# Shaping a nanobody against an HTH LytTR-type domain

A tyrosine on a helix near the target's C-terminus lay among side chains from all three binding loops of the starting nanobody. The target was an HTH LytTR-type domain-containing protein from Bacillota. All structures and outcomes here came from computational prediction, and none was measured.

Target: MKYYKEVFKKRIAVKVKRQHRYLEINDIMYVESDKHVLNIHLKDSRVIQTTEKLSELEKTINSKRFIRCYQSYLVNMDYIKDAKTDFILSNDIRIPIRVRGRKEIIERYHKYYSAERMNDHL

Starting nanobody: QVQLVESGGGLVRPGGSLRLSCAASGSLSSMVVVGWYRQAPGKQRELVARIINNWFPGYADSVKGRFTISRDNAKNAVYLQMNSLKPEDTAVYYCNAGYNRRADDGYWGQGTQVTVSS

Predicted complex (target, then binder):
């Protein structure tokens, strides 16, 4: 029995080696852009590589739970356990928060976790 | 694998206080969310209090001002201080901890009974 309303689930298609792979967005911990590839880091430590642009993947995910805290990073806030000058994820990976606009990014994280109800739109 | 063990439940009169403890076999510092849920007979399990790391406590409306969640990193434990207890607080209280905000991916303790009765 769950203490919140039904957790929002969404699967997205991601192009991997000429084929589509379907990913549950709840399993995505963060996405890193490295040169011309995206590294999609999953909660079970698997990494899925795609050649899509980070901005296009962000649009496909279309979830307010994901935050673009740095030009090359898109982070699922569900996995952030702390925020300083960077985000610290549950696996202790540190993701930089850009200096410009840092206050607003940290405020969005705080609002996400201080909300009385868990939902995707904050 | 993480195991959670609750303690501190018991029988108390209305207006009394209890302090629940949840001890973890693994480090709680890796958990995004730690919290307390309760379930009365015939009712759904409901959130009582939760804390994200050490910074963001949240409470059910029914317990605000009476209950306080806290954690002690040195003891790898989280606590629920329950004051001004009422008969409707009677329930089994469960500790929960997870690596993300979603409760259904977390670990659960086996529960501790709290009974508030005259």

Numbering runs sequentially along each chain rather than following an antibody scheme. That tyrosine was target Y113, contacted by binder V32, I52, F56 and R101. Each mutant was built on and compared with the reference, the best design so far. Substitutions always belong to the binder, and their contact partners to the target.

## 1. F56I

F56I improved predicted binding and became the reference. In CDR2, the phenylalanine had rested against target H110 and Y113, whereas the isoleucine made no lasting contact and the binder shifted. The ring may have hindered a better fit, though the contacts alone did not explain the gain.

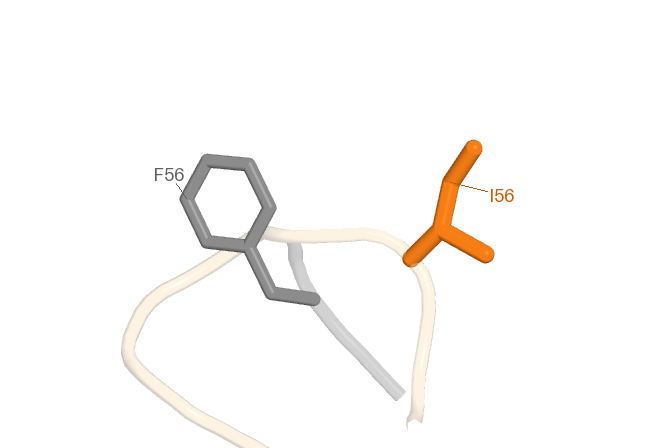
F56I, with the old binder laid onto the new pose: old side chain gray, new one orange, and no target residue (blue in close-ups) near enough to draw. These views use one predicted model apiece and draw its polar contacts as dashes; only those that persist from model to model count as bonds in the text.

## 2. I52A

The computed outcome of I52A was an improvement, and it was kept. This CDR2 position still touched target Y113, but the binder moved and its Y59 gained a backbone hydrogen bond to target N119. A methyl group perhaps let the loop settle more comfortably against the ring.

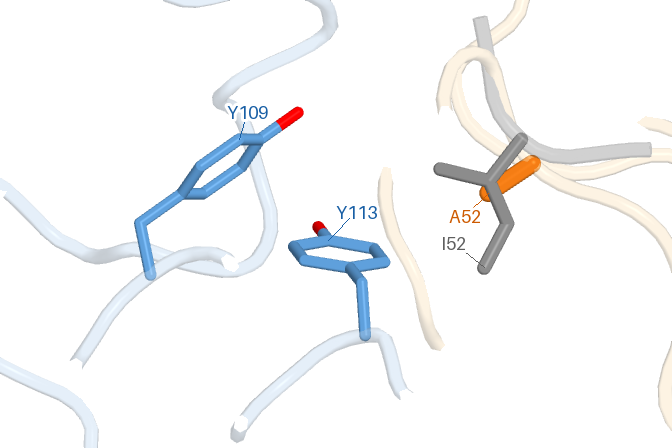
I52A beside target Y109 and Y113.

## 3. R102A

With R102A, the predicted advantage went heavily to the reference. The CDR3 arginine had lain against target V7 and N26, despite the nearby positive charge of R65. Alanine only grazed M118, and binder V33, Y59 and Y99 lost contacts as the pose shifted. The long side chain probably helped position the loop.

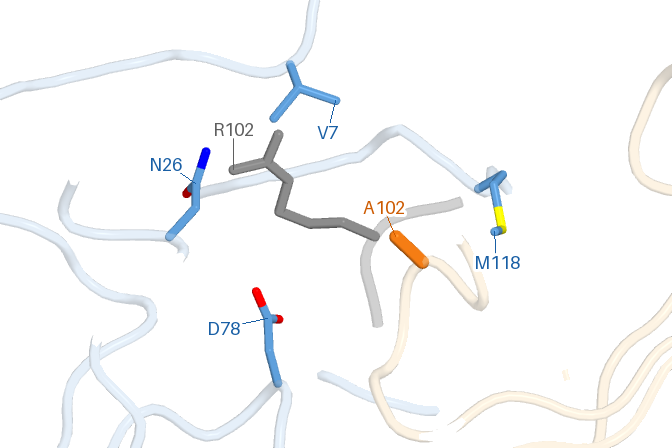
R102A with target V7, N26, D78 and M118.

## 4. S29G, R50K and N100T

S29G, R50K and N100T together made the modelled binding much worse. G29 formed a backbone hydrogen bond to target K81, and T100 stayed against D78 and Y79. K50 traded the arginine's packing on M118 and L122 for a hydrogen bond to the Y113 backbone. Binder V33, A52 and N53 also lost packing, but no single substitution could be blamed.

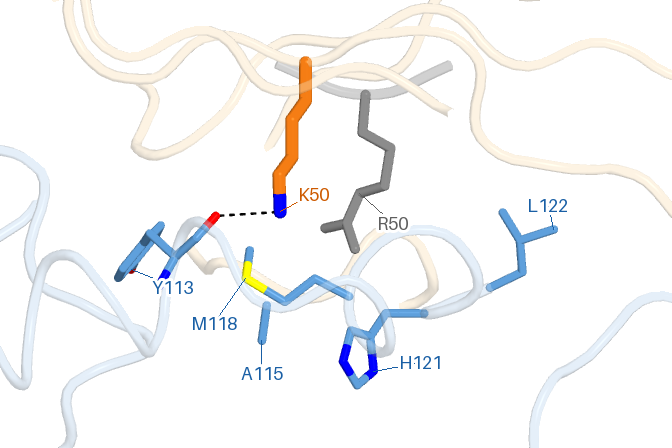
R50K with target Y113, A115, M118 and L122.

## 5. V33Y, P57V and D105E

Computed against the reference, V33Y, P57V and D105E were essentially flat for binding and were not kept. Y33 lost the valine's hold on target Y113 and M118, position 57 remained marginal, and E105 preserved the salt bridge to K43. New contacts from binder L47, N54 and W55 may have offset the losses.

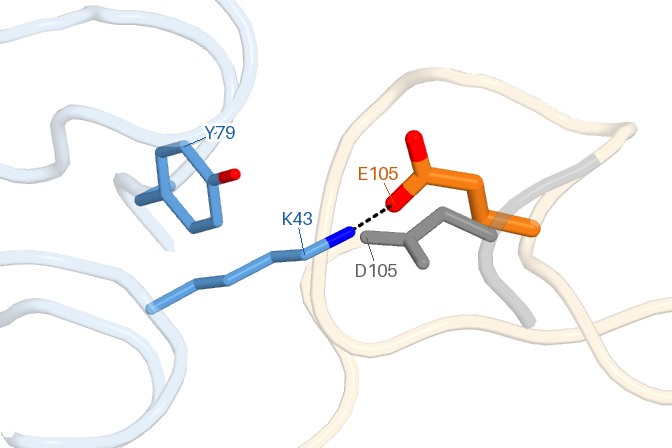
D105E with target K43 and Y79.

## 6. N100F

All told, the N100F mutant was predicted to bind far more weakly. The CDR3 asparagine had fitted against target D78 and Y79, but the mutant could not be placed reliably. A phenyl ring was plausibly too bulky for that space.

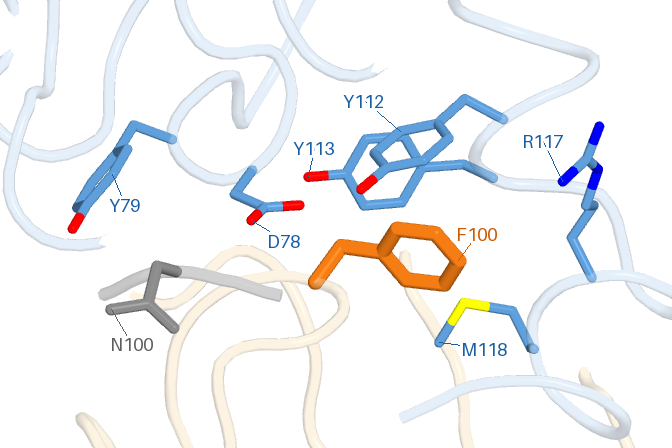
N100F laid onto the earlier pose, near target D78, Y79 and Y113.

## 7. R102Y

R102Y sharply weakened predicted binding. The tyrosine kept contact with target V7 and reached Y4 and D78, but left N26, while binder V33 lost target M118. Since alanine had also fared badly, bulk alone seemed insufficient; arginine's flexible reach or charge probably mattered.

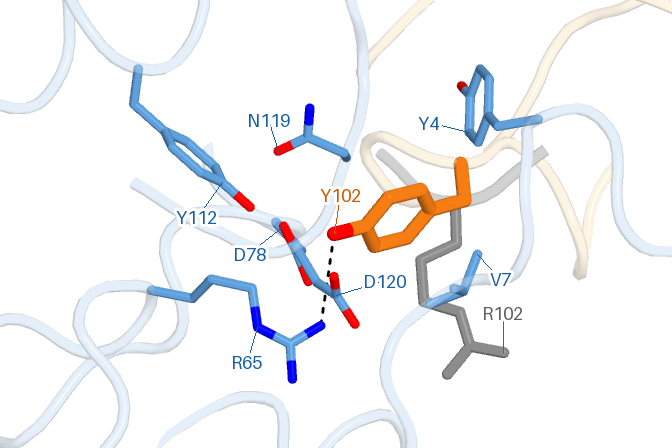
R102Y with target Y4, V7, R65 and D78.

## 8. V32I, G58K and Y59V

The modelled outcome of V32I, G58K and Y59V was a large loss. In CDR1, I32 retained target Y79, I80 and K81 but exchanged Y113 for S90. K58 bonded to the S114 backbone, and V59 lost the bond to N119. Binder R101 also lost hydrogen bonds to the target's Y112 and R117 backbones, suggesting that the combination unsettled CDR3.

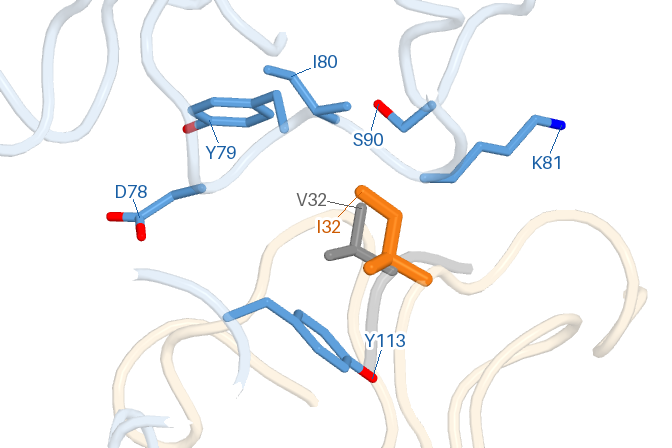
V32I among target Y79, I80, K81, S90 and Y113.

## 9. R50Y, N53G and G106S

With R50Y, N53G and G106S, the predicted advantage went to the mutant, which became the reference. Where R50 had lain against target M118 and L122, Y50 packed against A115 and M118 and hydrogen-bonded to the backbone of Y113, S114 and A115. Tyrosine suits such a spot, pairing a nonpolar ring with a polar tip.

G53 gave up the asparagine's bond to the target K81 backbone, but binder N54 now bonded to that backbone and to D82, perhaps helped by glycine's flexibility. Position 106 made no stable contact before or after. The gain belonged to the three substitutions jointly.

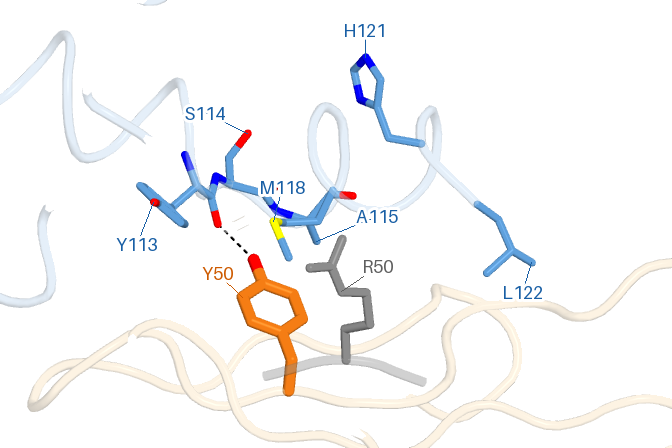
R50Y with target Y113, S114, A115 and M118.

## 10. V32D

V32D made the expected binding far worse, and no reliable pose emerged. The valine had nestled among target Y79, I80, K81 and Y113. Burying a carboxylate among largely nonpolar groups would probably be costly, even with a lysine nearby.

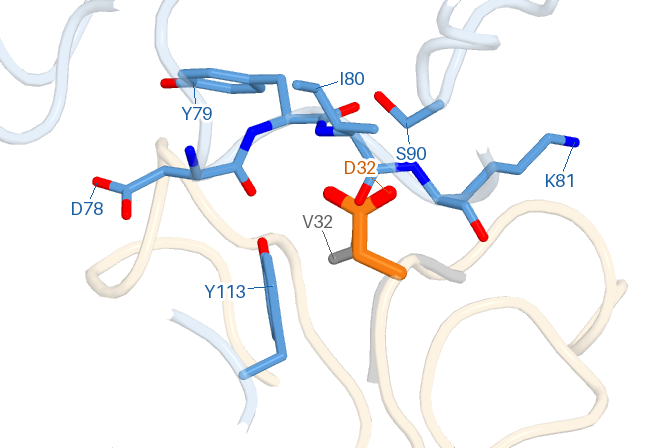
V32D laid onto the earlier pose, among target Y79, I80, K81 and Y113.

## 11. M31F, A52I and N100S

The computed result of M31F, A52I and N100S was strongly negative. Position 31 still only brushed target K81, position 52 still met Y113, and position 100 still met D78 and Y79. Binder Y50 lost its bond to the target S114 backbone. These small differences hardly explained the drop, although A52I did undo an earlier gain.

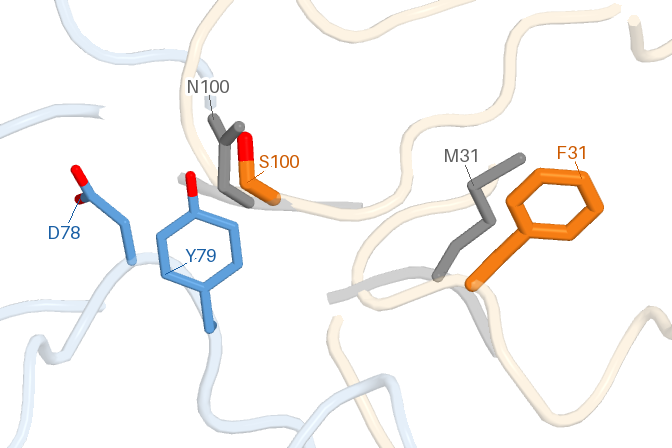
N100S and M31F with target D78 and Y79.

## 12. V32H, G53Q and R101K

The mutant combining V32H, G53Q and R101K was predicted to bind much more weakly, in a different pose. H32 moved to target D82 and Y109, and Q53 found no stable partner. R101 had packed against D78, Y112, Y113 and M118 while bonding to the target backbone; K101 merely grazed K81. Lysine has fewer hydrogen-bond donors, but the accompanying substitutions obscured its share of the loss.

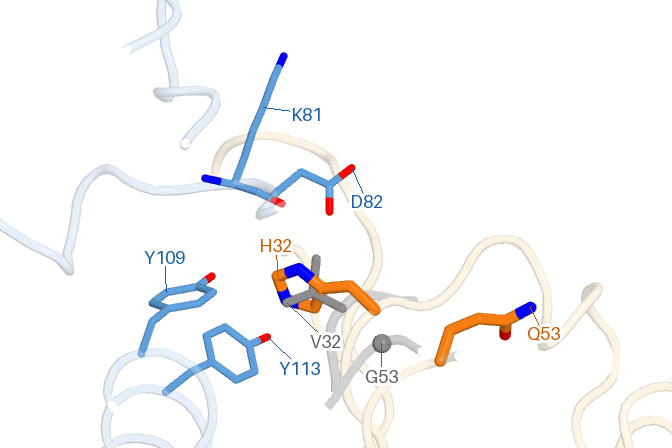
V32H and G53Q, with the old binder laid onto the new pose, near target K81, D82, Y109 and Y113.

## 13. V32D, Y50F and A103G

V32D, Y50F and A103G greatly weakened modelled binding and changed the pose. D32 had no stable contact, and G103 only skimmed target Y113. F50, lacking the hydroxyl, left the tyrosine's backbone partners for E107, H110 and K111. Because V32D alone had been so damaging, this mutant could not establish the hydroxyl's value.

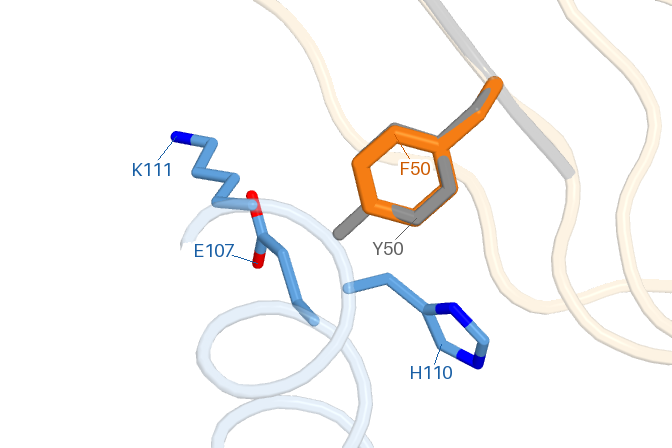
Y50F, with the old binder laid onto the new pose, near target E107, H110 and K111.

## 14. A52G, Y99R and D105E

The predicted outcome of A52G, Y99R and D105E was a heavy loss, with the binder docked differently. G52 left target Y113 and only brushed H110. In CDR3, position 99 switched its backbone hydrogen bond from S90 to Y113, and E105 lost the K43 salt bridge. These changes could reflect the new pose as much as local chemistry.

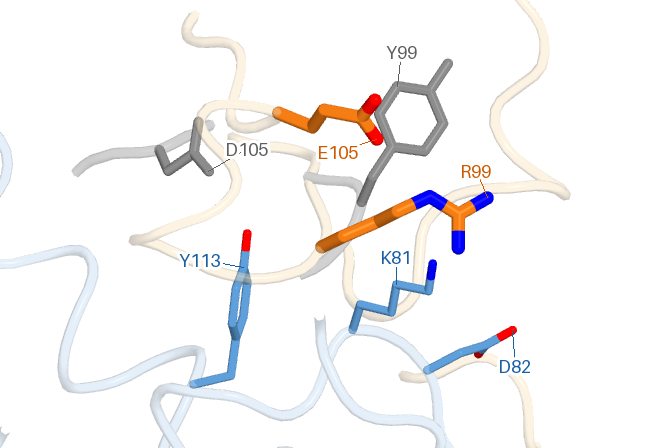
Y99R and D105E, with the old binder laid onto the new pose, near target K81, D82 and Y113.

## 15. A52M, Y99H and D105E

Against A52M, Y99H and D105E, the reference held a large computed advantage. M52 touched target Y113 and R117, and E105 kept the K43 salt bridge, but H99 lost the backbone bond to S90. Binder V33 and Y50 both lost contacts with target Y113. Methionine may have crowded that ring, although it was not tested alone.

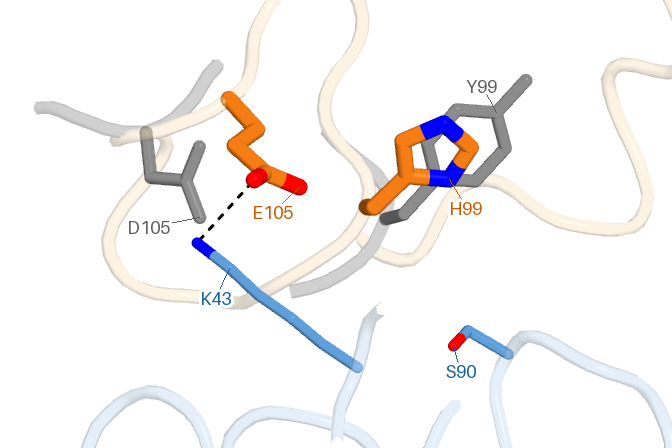
Y99H and D105E with target K43 and S90.

## 16. R101P

R101P made the predicted binding worse. Proline still packed against target D78, Y112 and Y113 and made a backbone bond to R117, but lost M118 and the hydrogen bonds to the D78 and Y112 backbones. With neither a backbone NH nor a guanidinium group, it presumably could replace only part of arginine's role.

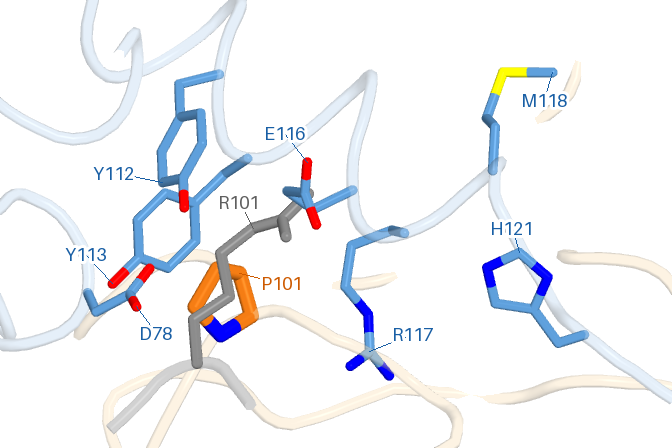
R101P with target D78, Y112, Y113, R117 and M118.

## 17. M31H

Computed against the reference, M31H was strongly negative for binding and gave no trustworthy pose. The methionine had scarcely touched target K81, so contacts did not explain the loss. It may have supported the shape of CDR1.

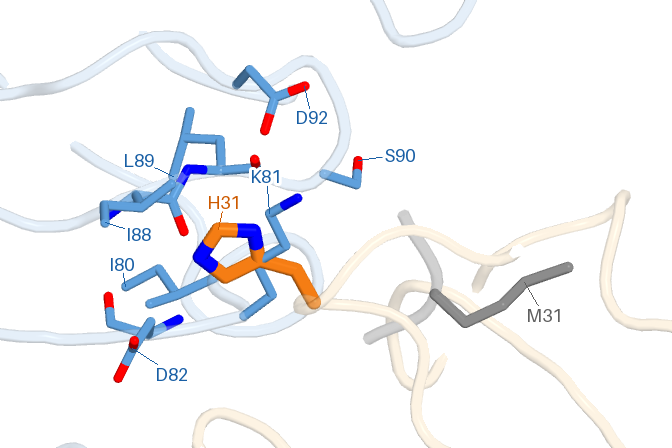
M31H laid onto the earlier pose, near target I80, K81, D82 and S90.

## 18. I56G, G58S and N100S

All told, I56G, G58S and N100S were predicted to bind more weakly. Positions 56 and 58 remained without stable contacts, and S100 stayed against target D78 and Y79. Binder N54 gained hydrogen bonds, but V33 lost target Y113 and M118, and Y50 stopped packing on A115. The effect may therefore have been indirect, through loop shape.

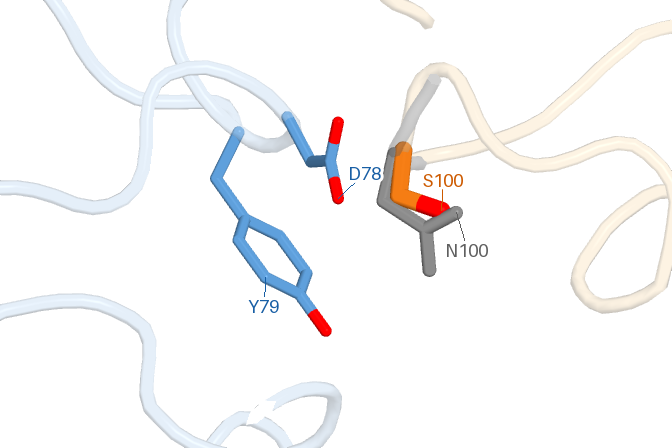
N100S with target D78 and Y79.

## 19. W55T

W55T left predicted binding about unchanged and was not kept. The CDR2 tryptophan had hydrogen-bonded to target Y109 and rested against Y109 and H110, while threonine made no lasting contact. Those contacts apparently contributed little overall.

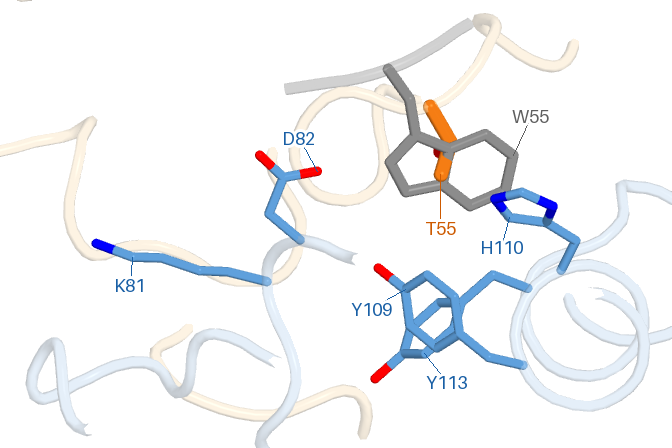
W55T near target Y109, H110 and Y113.

## What this target wants from a binder

The best design was mutant 9, carrying R50Y, I52A, N53G, F56I and G106S. It had a confidently modelled interface and was predicted to bind far better than the start.

Final nanobody: QVQLVESGGGLVRPGGSLRLSCAASGSLSSMVVVGWYRQAPGKQRELVAYIAGNWIPGYADSVKGRFTISRDNAKNAVYLQMNSLKPEDTAVYYCNAGYNRRADDSYWGQGTQVTVSS

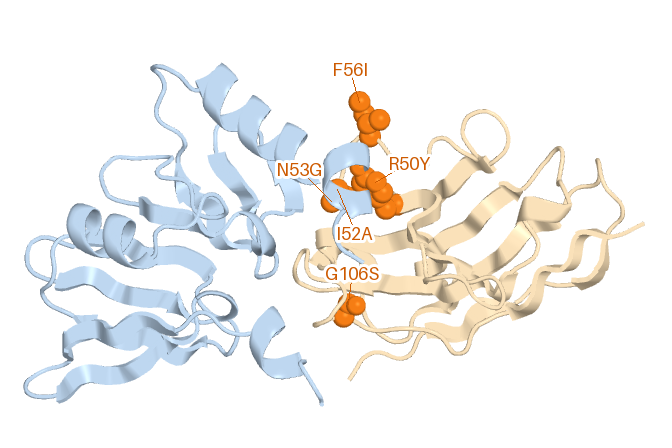
The final complex, with the target pale blue, the binder pale orange and side chains that differ from the start as orange spheres.

The predictions favored compact nonpolar side chains around target Y113: binder V32, which also met target Y79, I80 and K81, and binder A52. They favored isoleucine over phenylalanine at binder position 56. Binder Y50 against the target's 113–115 backbone, and G53 beside the hydrogen-bonding N54, were favored as part of one combination.

In CDR3, the predictions favored arginine at 101, bridging target D78 and the Y112 region, and at 102, reaching target N26 and D78. A small polar residue, N100, fitted against target D78 and Y79, while binder D105 paired with target K43.

They disfavored negative charge at binder position 32, a phenyl ring at 100, proline at 101, alanine or tyrosine at 102, and histidine in place of M31. Visible contacts were an imperfect guide: W55 appeared dispensable despite its contacts, while M31 appeared to matter with almost none.